The surface covered by this nanobody is a stretch of beta strand with helices nearby, where tyrosines and aliphatic side chains lie beside a glutamate and an arginine. It belongs to a DUF1893 domain-containing protein from Fusobacterium. Every structure and binding outcome described here is computed, not measured.

Target sequence: MNNIMRIKKIFLENRNVNIMILKNNEIVYYSNEKGIFSMYNLYKNNKNILNNAVIADKIVGRAIAIIAIASKVRGIYAKIISKNAYDLLVKNNIKVEYQKKVLSILNHNGSDKCPVEKLAENIGSADALILLLDKFLKGR

Starting nanobody: DVQLVESGGGLVQPGGSLRLSCAASESTLSKYSIAWYRQGPGEQRELVAVIFSVGGTRYADSVKGRFTISRDNAKNMVYLLMSNLRPEDTAVYYCNRVFGEPWGQGTQVTVSS

Modelled complex:
Amino acid sequence: MNNIMRIKKIFLENRNVNIMILKNNEIVYYSNEKGIFSMYNLYKNNKNILNNAVIADKIVGRAIAIIAIASKVRGIYAKIISKNAYDLLVKNNIKVEYQKKVLSILNHNGSDKCPVEKLAENIGSADALILLLDKFLKGR
Amino acid sequence: DVQLVESGGGLVQPGGSLRLSCAASESTLSKYSIAWYRQGPGEQRELVAVIFSVGGTRYADSVKGRFTISRDNAKNMVYLLMSNLRPEDTAVYYCNRVFGEPWGQGTQVTVSS
């Protein structure tokens, strides 16, 4: 069983978990909070956890994709993935499996793009994204 | 395969403290993310605390501020220090690799006045 199929099985069996990280056949991180908070914090403070890791996440957008690419993540399982995130990950040779692909990730009430997706819309590098996320997340 | 044995349970009054221990006979625990779980009467097993192999800890909301998970690599042990215990903490407590199998016998904690 490859690492994406292994983490997918564990992830689907634990429905209260929003993000998991598998490395060396071991779950090395999980969180019940939105995955962007975990990826942001790991990128800033403990990026080595992400290198060569496989990630399972409920919702994968462009922001998570940019961080995953910069961190040399090996593979991703997503319950929901945006077309933009999928295309970007595949272009950068990250293995991707998903349950559902959508055009864009929307905010809570569906009226507009998710705020994080709007921040990431025209960003191509993780360092630039982290600077914007610093401002966005510090205001919380 | 990692074989883990729980110990340190017992009967304690509300407000009391206990320290549970998780030992491995033939494996180095520092290589693994270890979790404590508990299962009360008629309830599903719930994850209460995690110590990750890469560093860091995580707690269920119901035990935050009262329980502390720690590891002692020299003794090859993981501990759960439980403080300010309440009757609802009564359960069989298990340690395991995070989302791992199989399960040990567990150790009973009973909080009763």

At the start, binder residues L47 in the framework, V50, F52 and R58 in CDR2, and V98 and F99 in CDR3 gather around target Y30. Farther out, binder V54 rests on target I49, and binder R97 forms a salt bridge with target E26. Each trial mutates the best design so far, called the incumbent, and is compared with it.

Q: What does S33T+V50I do?

A: Computed binding goes down. Binder S33, in CDR1, grazes target I27 and V28, while binder V50 lies against target Y30. Each mutation adds just one carbon, yet the variant cannot be placed reliably, so space may be tight at either site.

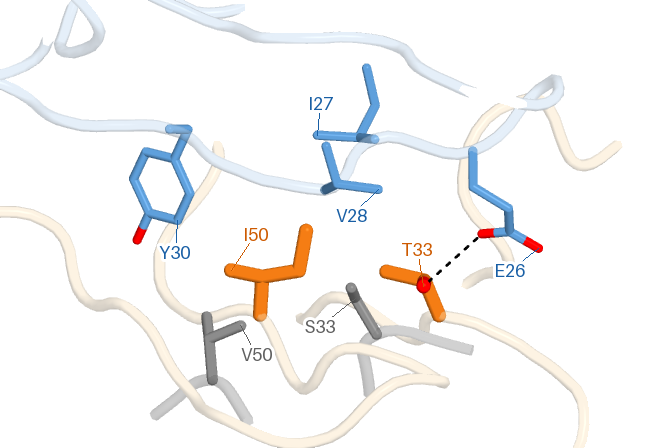
S33T+V50I near target I27, V28 and Y30, with old side chains in gray, new ones in orange and target residues in blue. Only one of the repeated predictions is pictured each time, with dashes for its possible hydrogen bonds; the text counts only contacts that most of the models share.

Q: How does F52M+R58L+V98Q fare?

A: Predicted binding is weaker. All three original side chains touch target Y30, and binder R58 hydrogen-bonds to target S31. The mutations remove a ring and a hydrogen-bond donor and make a greasy contact polar. With no dependable pose, their effects cannot be separated.

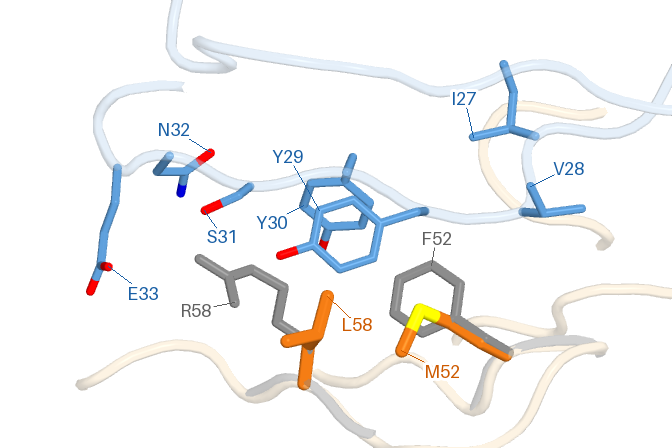
R58L and F52M overlaid on the incumbent's pose, beside target Y29, Y30 and S31.

Q: What about R58N+F99Q?

A: The pair is predicted to destabilize the complex. Binder F99 nestles among target I10, N14, M20, I27 and Y30, a mostly nonpolar patch that glutamine probably suits poorly. Binder position 58 also loses reach and charge, and the new contacts are uncertain.

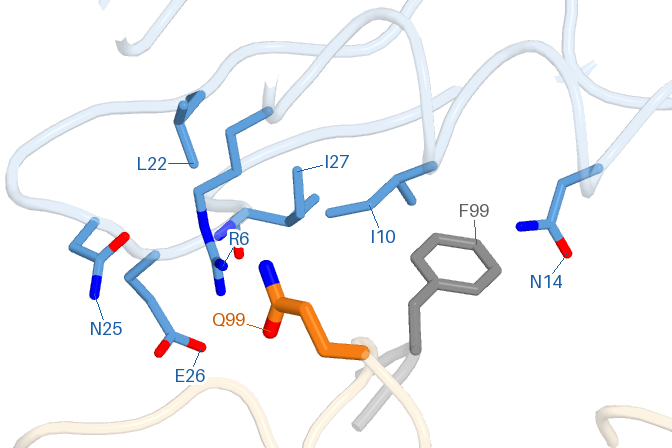
F99Q superimposed on the incumbent's pose, near target I10, N14 and I27.

Q: What follows from V54H+F99Y?

A: The modelled interaction gets weaker, and no clear pose emerges. Histidine brings polarity to the contact with target I49, while tyrosine adds a hydroxyl to the ring beside target I10 and I27. Either could be costly to bury without a partner.

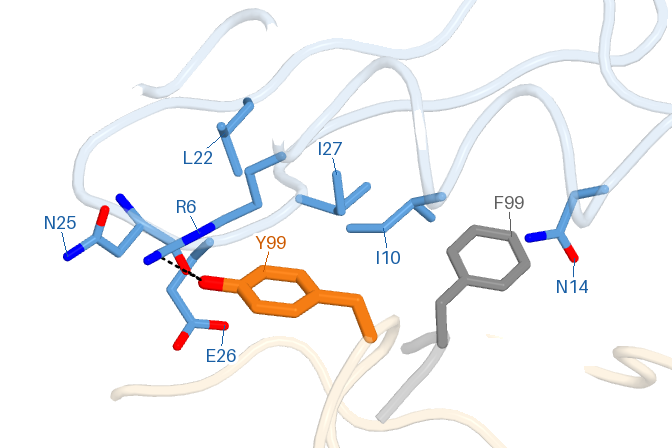
F99Y with target R6, I10, N14 and I27.

Q: How does the complex respond to Y32P+S33K?

A: These mutations are predicted to be deleterious. In CDR1, binder Y32 only brushes target E26, and its neighbor is as lightly engaged. Proline may distort the loop, or lysine may crowd the target strand, but the variant's placement is too uncertain to tell.

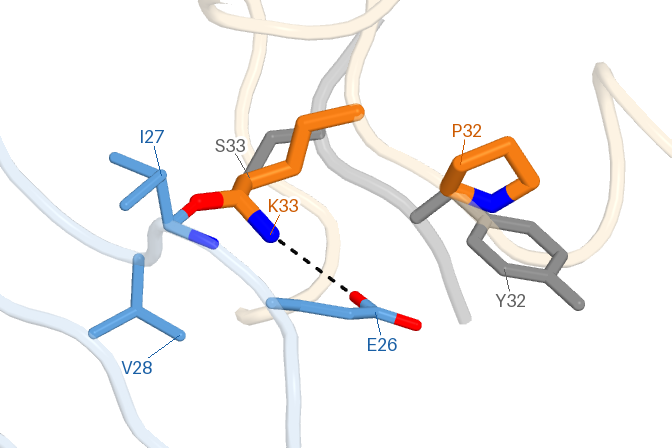
Y32P+S33K beside target E26, I27 and V28.

Q: Where does F52L+S53N+V98T lead?

A: To weaker predicted binding, without a trustworthy pose. Binder F52 lies on target Y29 and Y30, binder S53 skims target V28, and binder V98 meets target I27 and Y30. Losing the ring or adding threonine's hydroxyl could erode this nonpolar packing.

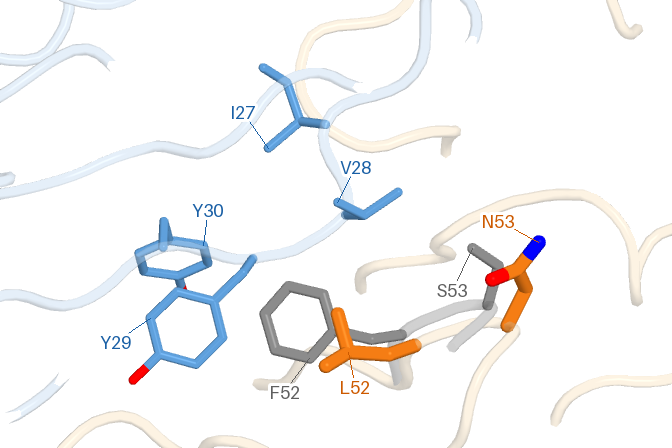
F52L and S53N laid over the incumbent's pose, with target V28, Y29 and Y30.

Q: What happens with S33Y+V50P+F52Y?

A: Computed binding drops. A bulky ring replaces the serine near target I27, and the binder residues against target Y30 acquire a backbone constraint and a hydroxyl. Crowding or a disturbed binder strand is plausible, though the new arrangement is unresolved.

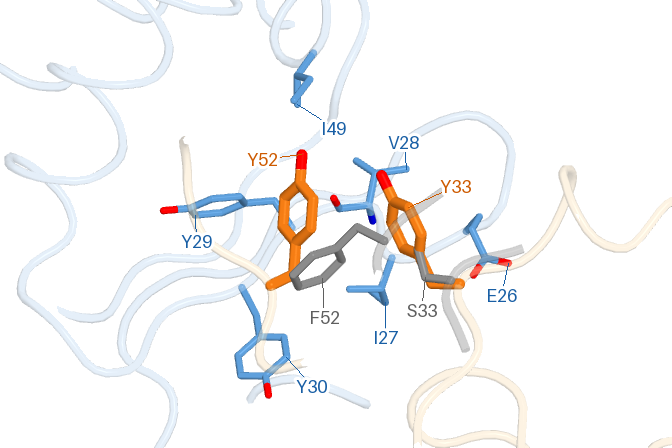
F52Y and S33Y mapped onto the incumbent's pose, along target E26 through Y30.

Q: And F52S+S53N?

A: The modelled interaction weakens, leaving the pose in doubt. Serine is too small to cover target Y29 and Y30 as phenylalanine does. That is a likely cause, although the asparagine introduced near target V28 may contribute.

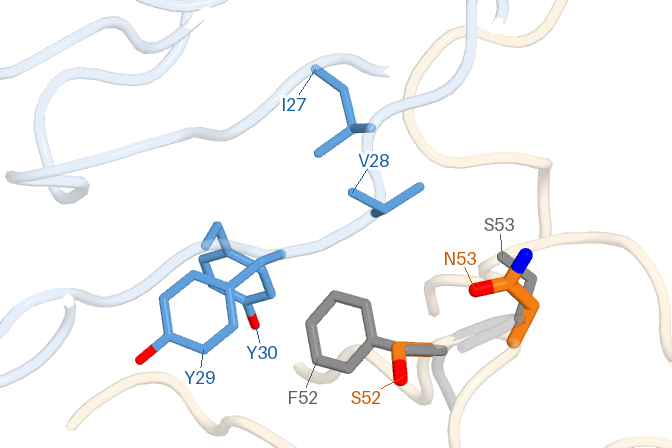
F52S+S53N next to target V28, Y29 and Y30.

Q: What is the effect of Y32R+V98A+F99L?

A: Predicted binding is weaker. Both CDR3 side chains that meet target I27 and Y30 shrink, which may leave gaps. Arginine could in principle pair with target E26, but there is no reliable structure to support that.

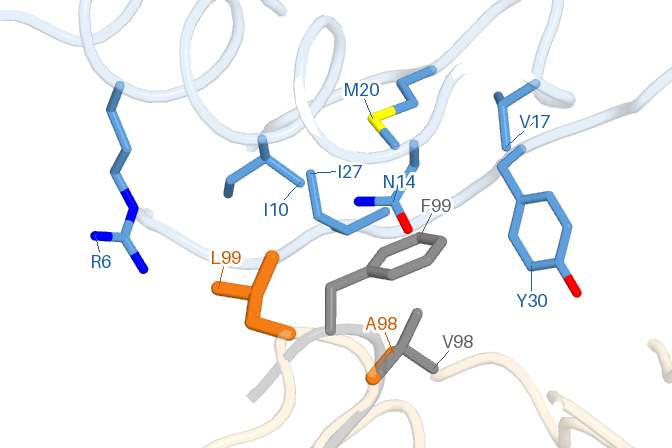
F99L and V98A set on the incumbent's pose, among target I10, M20, I27 and Y30.

Q: How does S53T+V54I turn out?

A: Computed binding goes up, and this becomes the incumbent. Binder T53 grazes target V28 just as serine does. Binder I54 keeps the contact with target I49 and also reaches target Y29, so extra nonpolar packing is a reasonable explanation, though neither mutation is tested alone.

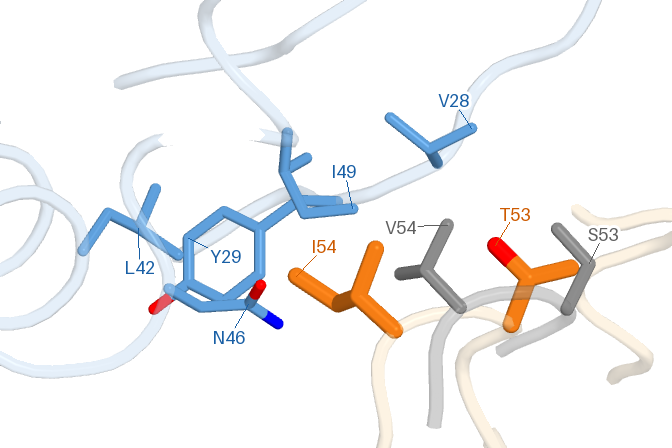
S53T+V54I with target V28, Y29 and I49.

Q: What does F52S+R58V+R97Q do to this incumbent?

A: It is predicted to destabilize the complex greatly. In the incumbent, binder R58 hydrogen-bonds to target Y29 and the backbone of target Y30, which valine's side chain cannot do. The ring at binder position 52 and the charge that pairs with target E26 also go, and no credible pose remains.

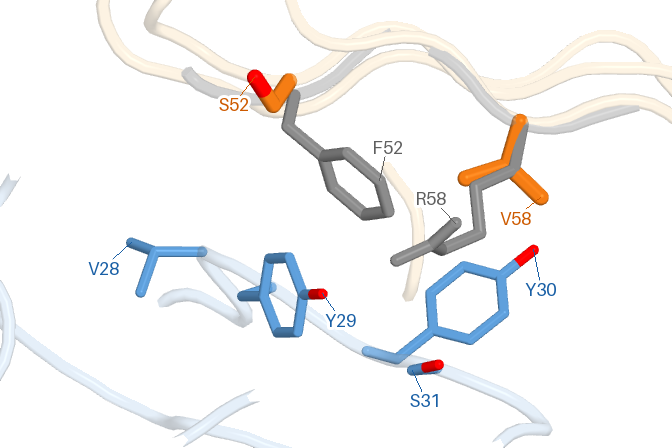
R58V and F52S overlaid on the incumbent's pose, along target V28 through S31.

Q: What comes of S33R+F52M?

A: Computed binding falls sharply. The incumbent's S33 hydrogen-bonds to the backbone of target I27, a close approach where arginine may not fit. Methionine also gives up the flat face presented to target Y29 and Y30. The variant has no well-defined placement.

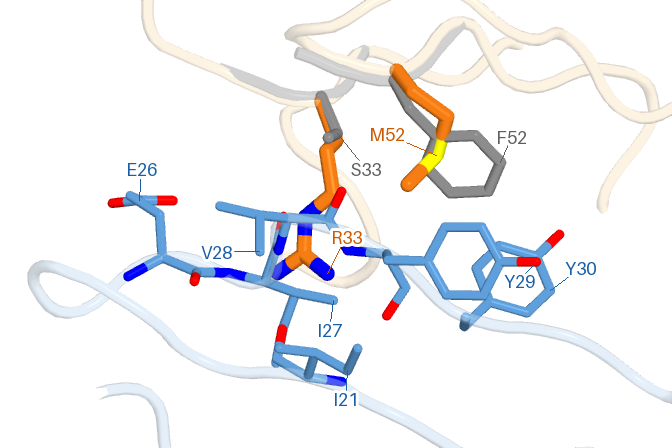
S33R+F52M superimposed on the incumbent's pose, near target I27, Y29 and Y30.

Q: How about F52D+V98L?

A: The modelled interaction gets weaker. Binder D52 only skims target V28 and Y29, losing the ring's packing on target Y29 and Y30. Binder L98 retains valine's contacts with target I27 and Y30, which makes the aspartate the likelier cause.

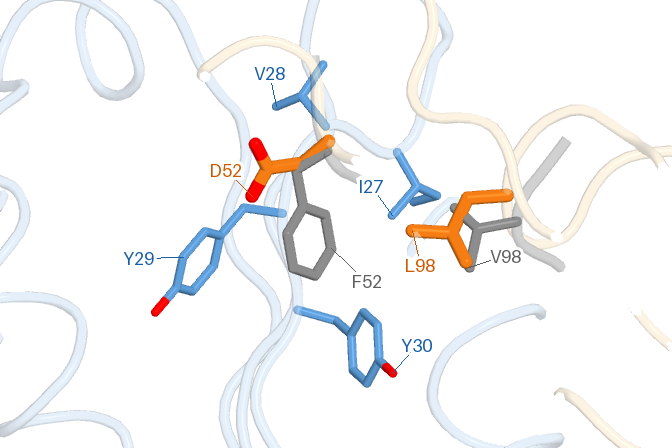
F52D+V98L beside target I27 through Y30.

Q: What results from Y32H+F52S+T53G?

A: Predicted binding is much weaker. The incumbent's Y32 leans on target E26, and its F52 covers target Y29 and Y30. Both get smaller, and glycine may loosen CDR2, but without a settled pose these remain inferences.

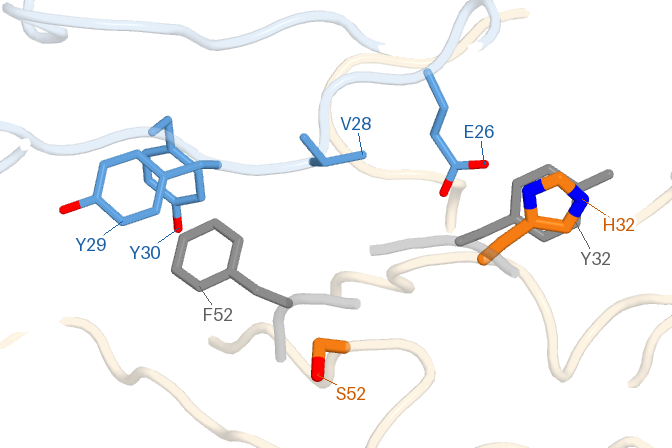
F52S and Y32H with target E26, Y29 and Y30.

Q: How does F52L+R97V compare?

A: It is predicted to be deleterious. Binder L52 still lies on target Y29 and Y30, but V97 loses the salt bridge to target E26, and binder V98 slips off target Y30. The salt bridge may be worth more than any relief from removing a positive charge near target R6.

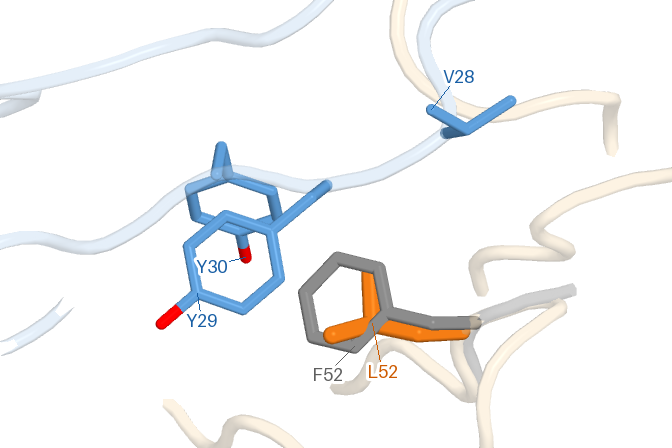
F52L against target V28, Y29 and Y30.

Q: What happens with R58K+V98L+E101R?

A: Predicted binding is stronger, and all three mutations carry forward. Binder K58 rests on target Y30 but gives up arginine's hydrogen bonds and its contact with target S31. Binder L98 touches the same residues as valine, and CDR3 position 101 has no lasting target contact before or after. The contacts do not explain the gain.

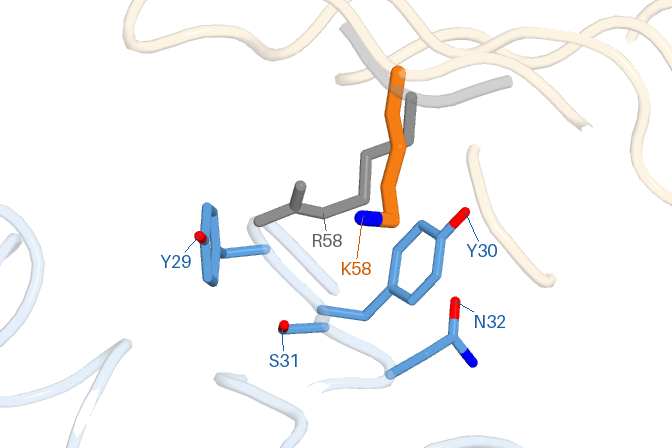
R58K near target Y29, Y30 and S31.

Q: What does V50N+T53A change?

A: The pair is predicted to stabilize the complex and joins the incumbent. Binder N50 stays against target Y30 and adds a hydrogen bond to it. Binder A53 sits on target E26, where threonine only brushes target V28, and binder K58 gains a hydrogen bond to the backbone of target Y30. Together the mutations may let CDR2 settle more snugly.

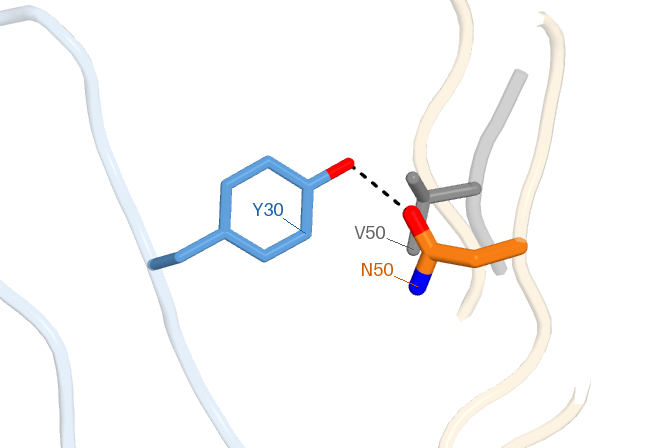
V50N beside target Y30.

Q: How does Y32Q+N50F+F52N fare?

A: The modelled interaction gets far weaker, so the incumbent stays. Phenylalanine cannot reproduce binder N50's hydrogen bond to target Y30, and the binder loses the rings that cover target E26 and V28 through Y30. Any of these could matter, since the variant cannot be positioned with confidence.

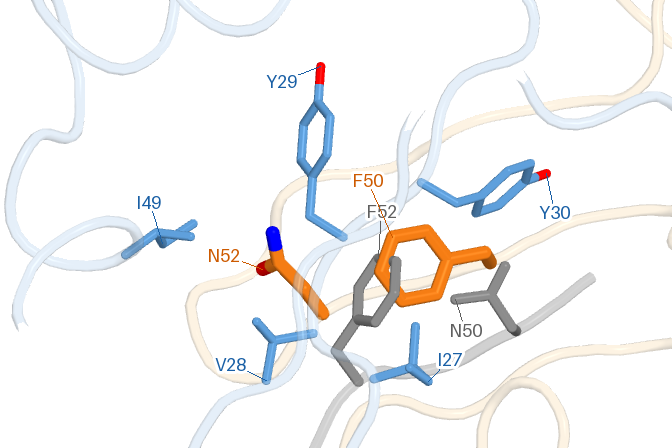
F52N and N50F with target V28, Y29 and Y30.

The best design overall carries V50N+S53A+V54I+R58K+V98L+E101R relative to the start. Its predicted binding is far stronger than the starting nanobody's, and its interface is modelled with moderate confidence.

Final sequence: DVQLVESGGGLVQPGGSLRLSCAASESTLSKYSIAWYRQGPGEQRELVANIFAIGGTKYADSVKGRFTISRDNAKNMVYLLMSNLRPEDTAVYYCNRLFGRPWGQGTQVTVSS

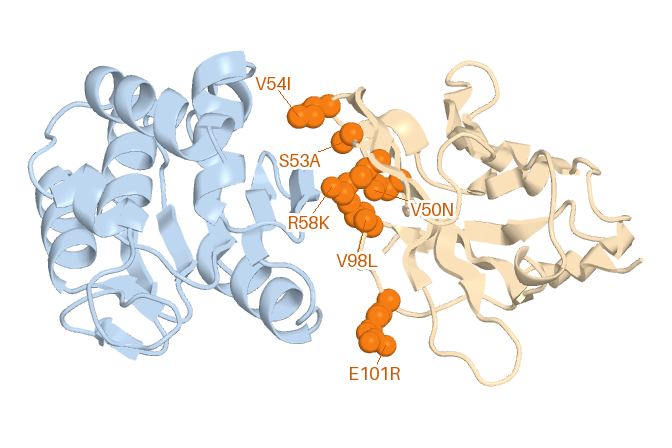
The whole final complex, with the target in pale blue, the binder in pale orange and side chains that differ from the start as orange spheres.

So what does this target want? The predictions favor a binder that surrounds target Y30 with nonpolar packing and well-placed hydrogen bonds. Binder L47, F52, L98 and F99 supply packing, while N50 and K58 both touch that tyrosine and hydrogen-bond to it, the lysine through its backbone. Phenylalanine is favored at binder position 52, across target V28 through Y30, and at binder position 99, against the patch around target I10, M20 and I27. Every variant replacing either ring has weaker predicted binding, though each also carries other mutations.

Around that core, the predictions favor an aliphatic side chain such as isoleucine at binder position 54, facing target I49, and arginine at 97 to pair with target E26. Binder Y32 and a small A53 also rest on that glutamate, and binder S33 hydrogen-bonds to the target strand. The combinations that fare poorly suggest avoiding larger side chains at binder position 33, bigger hydrophobic ones at 50, polar or smaller ones at 98, and proline at 32 or 50.